Researcher: An exposed strand edge offers backbone groups that water already satisfies, so a binder must replace those hydrogen bonds while suiting the mixed polar and oily side chains alongside. That is the problem at this site on ribosomal large subunit pseudouridine synthase C from Roseimaritima multifibrata.

The target sequence, possibly a single domain, is: MTDSPLPILHEDPHFLVINKPAGLFSQAAKGILAVEPLLKQQLRNRDSLAKDPFLGLPHRLDQWTSGLLLVAKSKLALRQFGGQFQSRKVTKTYLALLSGTLAEGTHVWEDRLRKVEGQPRSEVVPFDSDEGQLAKLEIRRLAVENGLTLARIELFTGRMHQIRVQASRRGLPVAGDVTYCKNVPAEVSESDRGSRQGHALHAWELGFRHPKTAVPLQFSAEPPVDWNKKFGPLMQAWEKAT

The starting minibinder is: MKEFIFRVHADRNGNPFGEDFRRQMRENLRRLREALRSGEITEEEFEAFLEILRIRLDQYERYLRRQ

Predicted structure:
């Protein structure tokens, strides 16, 4: 776990936006380190508060997903943000490193997903099934190098592990995803399957309206610097193309 | 017709107060003034965005003092 304060991109009376590090849960049971309790402690110490401040999460990121996380500082703001997520007024984009080559162009991925009972994972069910919930995203290739694809993803829904499940279903698992890489042949590199550091998925852009004034805001954060170390040629290819 | 959007960017270290901070804030202010002049936003909206800019500048000053 990190000793460093969580990076806060913006804070006002109603909300915060942070850049969550990979490896940290957004919210977890007592005794497990997560953004919510760590951020409460950080704010309490910074502001010399007598008790923990209220913080609410209108959305979550997976443990090993890095990037932008919106945090409400009041129950009213939490409810207002909940409304924005439900009405699809929030824009969420991700960067993903996929194992394999995604074809050029813009693709729409639609599946029905359900949670696997008793396990921390989701699965695709038949599209015409009465079970599961619709999962939809748009994806396009930003760069390809050495059998890896850097992709931009816009989410239209937010189902558990959505990007990871939908990518694995298509033979393009997120690099480092040990939960959903069973469809990848055993001879695939250990760097793609056995990494303890988890999957290369980053919440890149987040757009929403201020909970009080309704003015539109957009936040962005570059992917972690260790992507440049682990996936240097791919990241360089993207930089040259842009 | 484009809607004005207030933008905040964090560099690869997650730092929203990187080398481009002042340029980003100047660009936000320039675009904000233009949006008001053209009628794209109301005076009430303009004041709401200015408050966000002020909050950002205060955060930046605190960040610099801690360096």
């Amino acid at each position: 776990m990190t000793d460093s304060p969580l990076p806060i991109l913006h804070e006002d009376p109603h909300f915060l936006v942070i850049n969550k590090p990979a490896g940290l849960f957004s919210q977890a049971a007592k005794g497990i380190l997560a953004v919510e309790p760590l951020l409460k402690q950080q704010l309490r110490n910074r502001d010399s508060l007598a008790k923990d401040p209220f913080l609410g999460l209108p959305h979550r990121l997976d443990q090993w997903t890095s990037g932008l996380l919106l945090v409400a500082k009041s129950k009213l703001a939490l409810r207002q943000f909940g409304g924005q997520f439900q009405s699809r007024k929030v824009t969420k984009t991700y960067l993903a490193l996929l194992s394999g080559t995604l074809a050029e162009g813009t693709h729409v991925w639609e599946d029905r997903l359900r949670k696997v009972e008793g396990q921390p994972r989701s699965e695709v069910v038949p599209f015409d099934s009465d079970e599961g919930q619709l999962a939809k995203l748009e994806i396009r290739r930003l760069a390809v190098e050495n059998g890896l694809t850097l992709a931009r993803i816009e989410l239209f829904t937010g189902r558990m592990h959505q990007i990871r499940v939908q990518a694995s279903r298509r033979g393009l698992p997120v690099a480092g995803d040990v939960t959903y890489c069973k469809n990848v042949p055993a001879e695939v590199s250990e760097s793609d399957r056995g990494s303890r550091q988890g999957h290369a998925l980053h919440a890149w852009e987040l757009g929403f309206r201020h909970p009080k004034t309704a003015v539109p805001l957009q936040f962005s954060a570059e992917p972690p610097v260790d992507w440049n170390k682990k996936f240097g040629p791919l990241m360089q290819a993207w930089e040259k193309a842009t | 017709m484009k809607e004005f959007i207030f933008r905040v960017h964090a560099d690869r270290n997650g730092n929203p107060f990187g080398e481009d901070f002042r340029r980003q804030m100047r660009e936000n202010l320039r675009r904000l003034r233009e949006a008001l002049r053209s009628g794209e936003i109301t005076e009430e909206e303009f004041e709401a965005f200015l408050e966000i800019l002020r909050i950002r500048l205060d955060q930046y000053e605190r960040y610099l003092r801690r360096q």

Modeller: All structures and binding effects here are predicted by computation, not measured in a laboratory. Binder residues 6 to 9 form a strand alongside target P216 to S220, and the binder's second helix lies against target V215 and the stretch from L9 to D12.

Researcher: The first step is F6L. Binder F6 makes backbone hydrogen bonds with target P216 and Q218. What happens?

Modeller: The edit is predicted to be advantageous and becomes the current lead. L6 keeps those bonds and adds contact with target L217, while binder Q59 meets target E11. Leucine probably fits beside L217 more easily than a rigid ring.

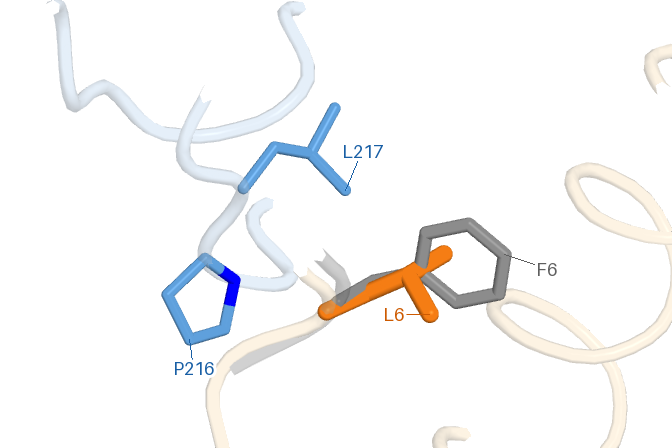
F6L near target P216 and L217, with the old side chain gray, the new one orange and target residues blue. These views use one predicted model apiece and draw its polar contacts as dashes; the discussion ignores those that don't recur across predictions.

Researcher: What about R7L? Binder R7 rests against target Q218.

Modeller: It scores below the current lead and is dropped. L7 contacts target H10, L217 and F219, but binder E3 loses its salt bridge to target R209, and both E3 and I5 leave target P216. The strand may rearrange to bury the leucine.

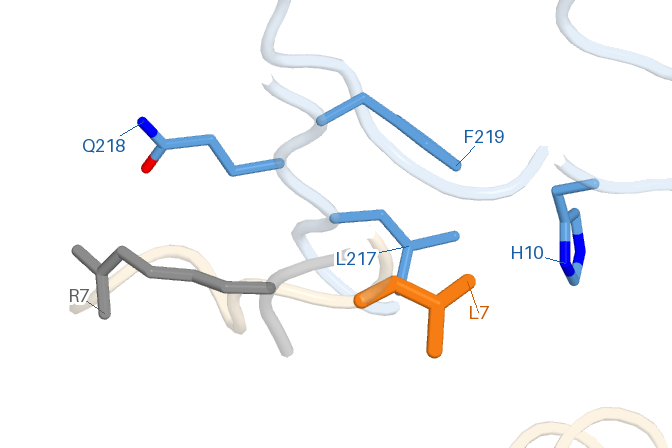
R7L with target H10, L217, Q218 and F219.

Researcher: And P16F, where the binder's loop proline touches target L9?

Modeller: It is predicted to be tolerated, scoring about level, so the current lead stays. F16 reaches target P7 and I8 as well as L9, while binder A10 loses contact with L9. The ring may simply trade one contact for others.

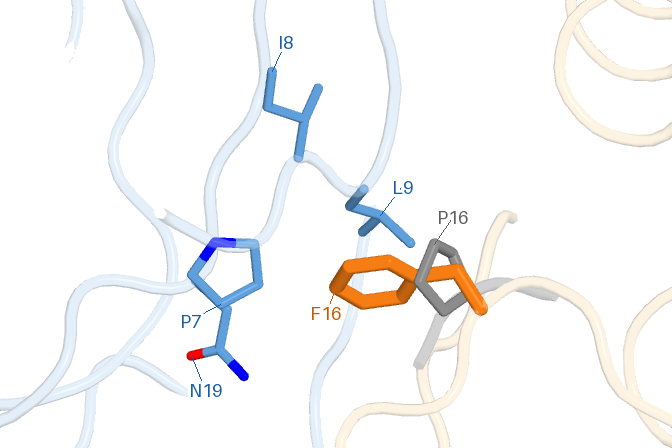
P16F with target P7, I8, L9 and N19.

Researcher: Take E3V, R7A, R12K and F49N together. Binder E3 pairs with target R209, R7 touches Q218, R12 touches E222, and F49 covers V215 and P216.

Modeller: The set is strongly disfavored by the calculation and discarded. No reliable binding arrangement emerges. Removing both a salt bridge and an aromatic contact could be costly, but no single edit can be blamed.

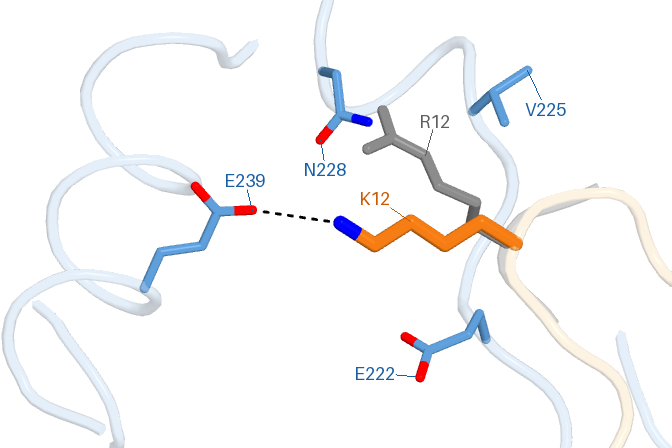
R12K with target E222, V225, N228 and E239.

Researcher: How do V8L, H9Y, A10V and P16F fare? Binder V8 touches target F219, H9 hydrogen-bonds to S220 and E222, A10 lies against L9 and A221, and P16 meets L9.

Modeller: This variant is predicted to bind worse and is not kept. L8 retains the strand pairing, and F16 touches target I8 and L9. However, Y9 loses the bond to S220, and V10 loses its A221 contact and its backbone bond to E222. The added bulk may collectively crowd the strand's end.

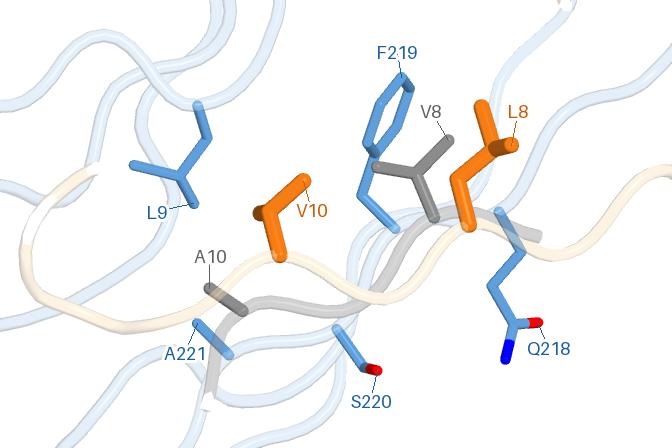
A10V and V8L with target L9, Q218, F219, S220 and A221.

Researcher: What does R7F do to the binder arginine lying against target Q218?

Modeller: It scores far below the current lead, which stands. F7 still touches Q218, and binder E45 leaves target V215, changes that hardly explain so large a drop. Since leucine is also disfavored, a flexible polar side chain probably suits this glutamine neighbor better.

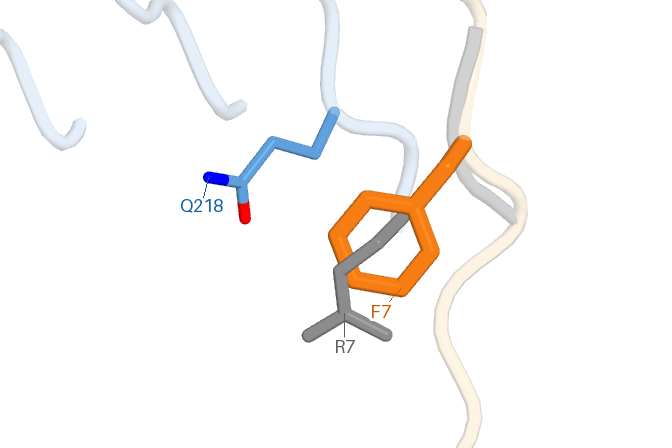
R7F beside target Q218.

Researcher: Consider L6E, R7Y, N13Q and I55L. Binder L6 contacts target L217, R7 meets Q218, N13 grazes V225, and I55 touches D12.

Modeller: Together they are predicted to be severely damaging and are set aside. The binder's position becomes uncertain. A charge beside oily L217 and another ring at binder position 7 are plausible causes, though this step cannot separate them.

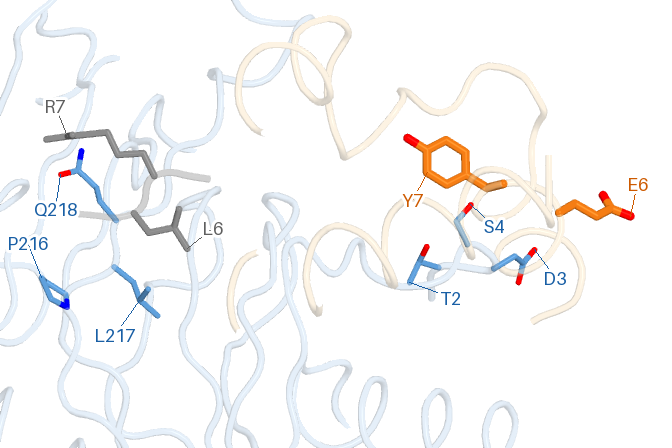
L6E and R7Y, overlaid on the earlier design's pose, with target T2, D3, S4, P216, L217 and Q218.

Researcher: Next come E3G, F4I, A10R and A48G. Binder E3 pairs with target R209, F4 brushes P216, A10 sits against L9 and A221, and A48 contacts T213 and V215.

Modeller: The combination is predicted to bind much worse and goes no further. It has no dependable placement on the target. Lost charge pairing, a bulky arginine and a helix-loosening glycine could each contribute.

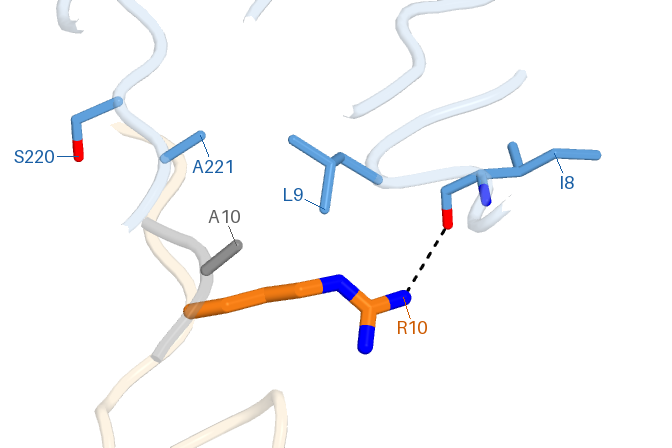
A10R with target I8, L9, S220 and A221.

Researcher: What about E3N alone? Binder E3 has that salt bridge to target R209 and also touches P216.

Modeller: The calculation disfavors it, so glutamate stays. N3 makes no lasting target contact. Asparagine is shorter and uncharged, which probably leaves it unable to hold R209.

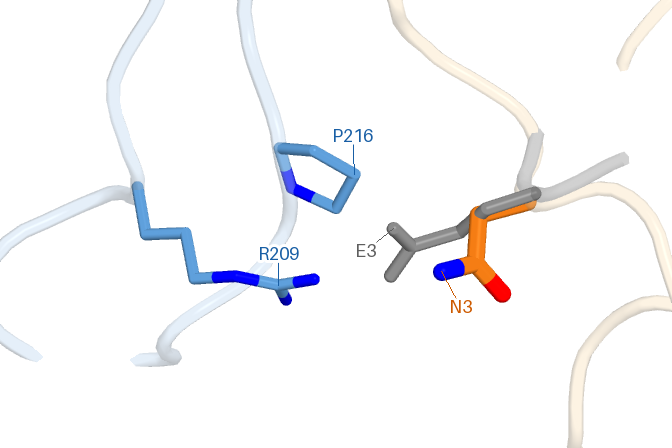
E3N with target R209 and P216.

Researcher: Suppose we combine E3Y, F4Y, I5H and A10V. Binder E3 pairs with target R209, F4 skims P216, I5 lies along P216 to Q218, and A10 touches L9 and A221.

Modeller: That scores far below the current lead and is abandoned. The prediction settles on no clear complex. Losing the acid and making position 5 more polar may loosen the approach to the strand, but the individual effects are unresolved.

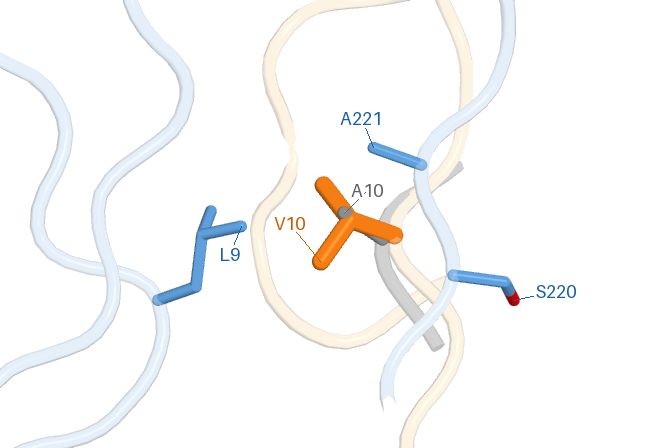
A10V with target L9, S220 and A221.

Researcher: And Q59I? Binder Q59, on the second helix, touches target E11 and hydrogen-bonds to its backbone.

Modeller: It is predicted to be damaging and is not adopted. I59 only grazes E11, although binder R12 gains a salt bridge to target E239. Isoleucine's side chain cannot hydrogen-bond, which likely accounts for the loss.

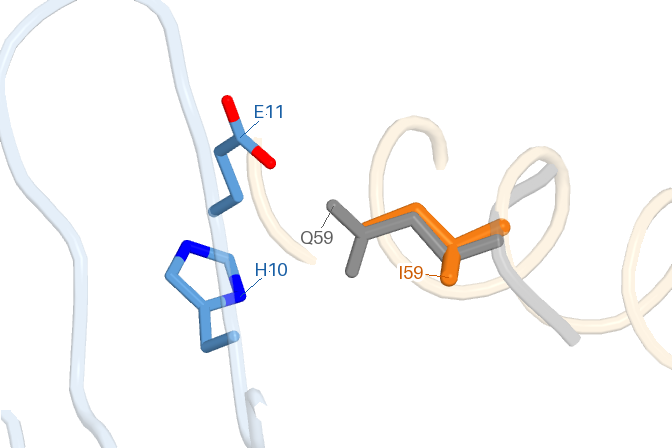
Q59I with target H10 and E11.

Researcher: What follows from L6K, given that binder L6 sits in the paired strand against target L217?

Modeller: Predicted binding is much worse, and leucine stays. No trustworthy arrangement remains to inspect. Lysine would bring a charge into a nonpolar contact, probably disturbing the strand pairing too.

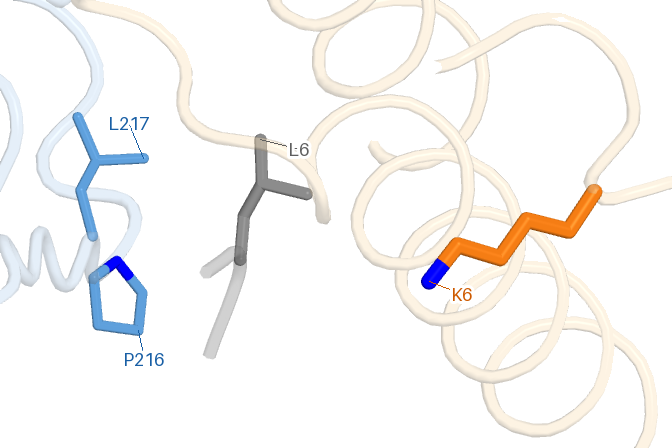
L6K, overlaid on the earlier design's pose, with target P216 and L217.

Researcher: How about A10V alone? Binder A10 touches target L9 and A221 and makes backbone bonds with S220 and E222.

Modeller: It scores about the same, leaving the current lead unchanged. V10 preserves those contacts, and binder R12 pairs with target E239. There seems to be room for valine, so this edit alone is unlikely to explain the earlier losses in sets containing it.

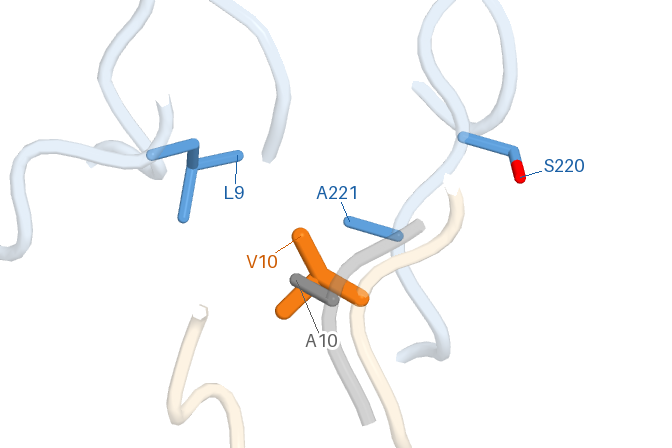
A10V alone, with target L9, S220 and A221.

Researcher: And P16A, at the binder proline that meets target L9?

Modeller: The calculation favors it, and it joins F6L in the current lead. A16 still touches L9, and binder R56 gains a hydrogen bond to target H10. A small residue free of proline's ring may let the loop settle, which bulky phenylalanine might not allow.

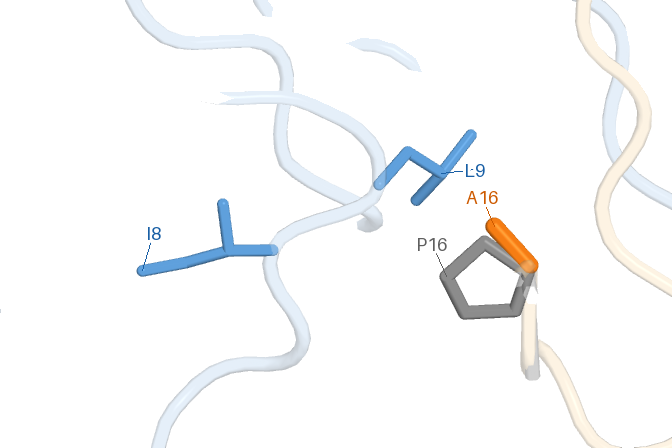
P16A with target I8 and L9.

Researcher: Now take I5V, R12K, E40Q and Y63W. Binder I5 lies along target P216 to Q218, R12 touches E222, and neither E40 nor Y63 has a persistent target contact.

Modeller: This variant is predicted to bind better, and all four edits enter the current lead. V5 keeps isoleucine's contacts, K12 just brushes target V225, and Q40 and W63 stay off the interface. Binder G14 gains a backbone hydrogen bond to target N19, while binder H9 and A10 let go of E222. The loop may be repositioning, but no edit can be credited individually.

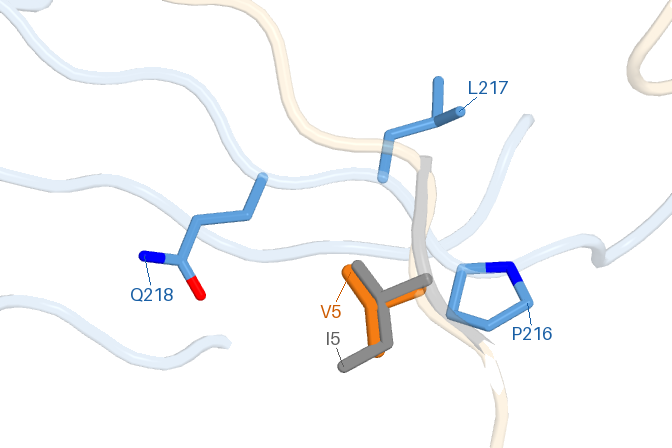
I5V with target P216, L217 and Q218.

Researcher: What about K12I? Binder K12 has only that glancing contact with target V225.

Modeller: It is predicted to be severely damaging, so lysine stays. The binding arrangement becomes unreliable, which such a slight contact does not explain. Perhaps this loop needs a flexible polar residue, as arginine and lysine both are.

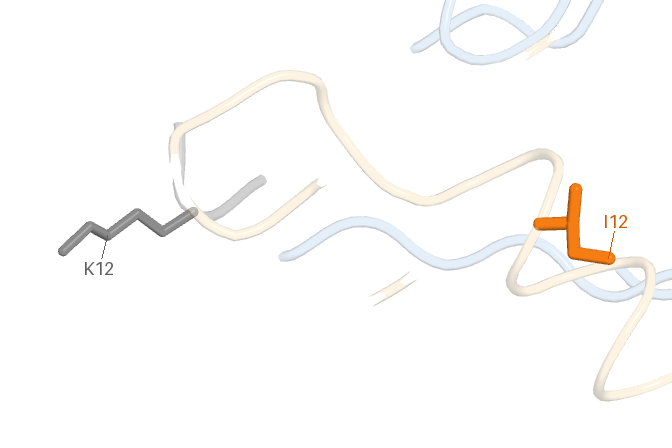
K12I overlaid on the earlier design's pose, with no target residue near enough to draw.

Researcher: Consider E3D, A10K, N15R and F49Y. Binder E3 pairs with target R209, A10 contacts L9, S220 and A221, N15 grazes P7 and L9, and F49 covers V215 and P216.

Modeller: The set scores far below the current lead and is dropped. D3 keeps the salt bridge, R15 skims target L9, and Y49 touches V215 and L217 while hydrogen-bonding to the P216 backbone. K10 only brushes S220, and binder H9 and R56 lose their bonds to target S220 and H10. Lysine may be too large for alanine's place, though that edit is not isolated.

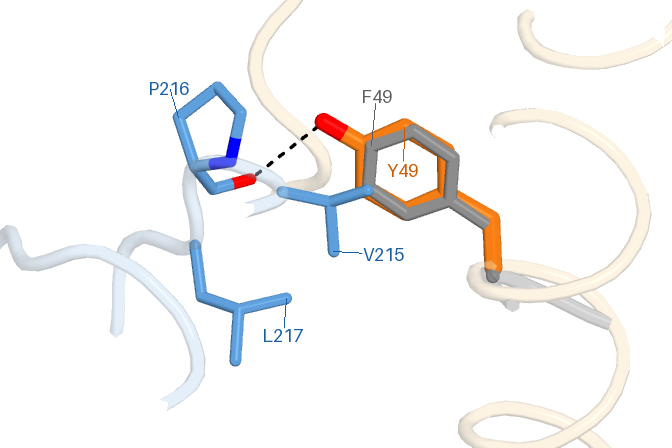
F49Y with target V215, P216 and L217.

Researcher: Which design is best overall?

Modeller: The one carrying I5V, F6L, R12K, P16A, E40Q and Y63W. It is predicted to bind far better than the start, with a confidently modelled interface.

Its sequence is: MKEFVLRVHADKNGNAFGEDFRRQMRENLRRLREALRSGQITEEEFEAFLEILRIRLDQYERWLRRQ

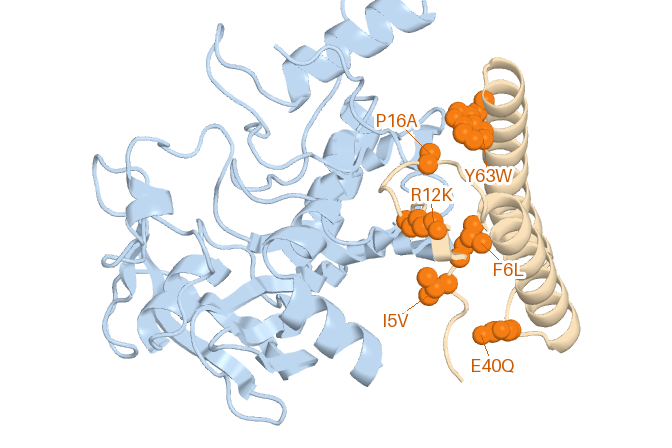
The final complex, with the target pale blue, the binder pale orange and side chains that differ from the start as orange spheres.

Researcher: So what does this target want from a binder?

Modeller: The predictions favor a strand whose backbone pairs with target P216, Q218 and S220. Along it, they favor leucine at binder position 6 against L217 and arginine at 7 beside Q218, with an acid at 3 for R209. The best design also sets V5 against P216, V8 against F219 and H9 against S220. Near target L9, alanine or valine suits binder position 10, and alanine suits 16.

From the second helix, binder A48, F49 and I52 supply nonpolar contact around target H210 to L217, while R56 and Q59 hydrogen-bond to target L9, H10 and E11.

The calculations argue against lysine at binder position 6, oily replacements at 7, isoleucine at 12 or 59, and removing the charge at 3. Long basic residues at 10 are suspect too, though they appear only alongside other edits.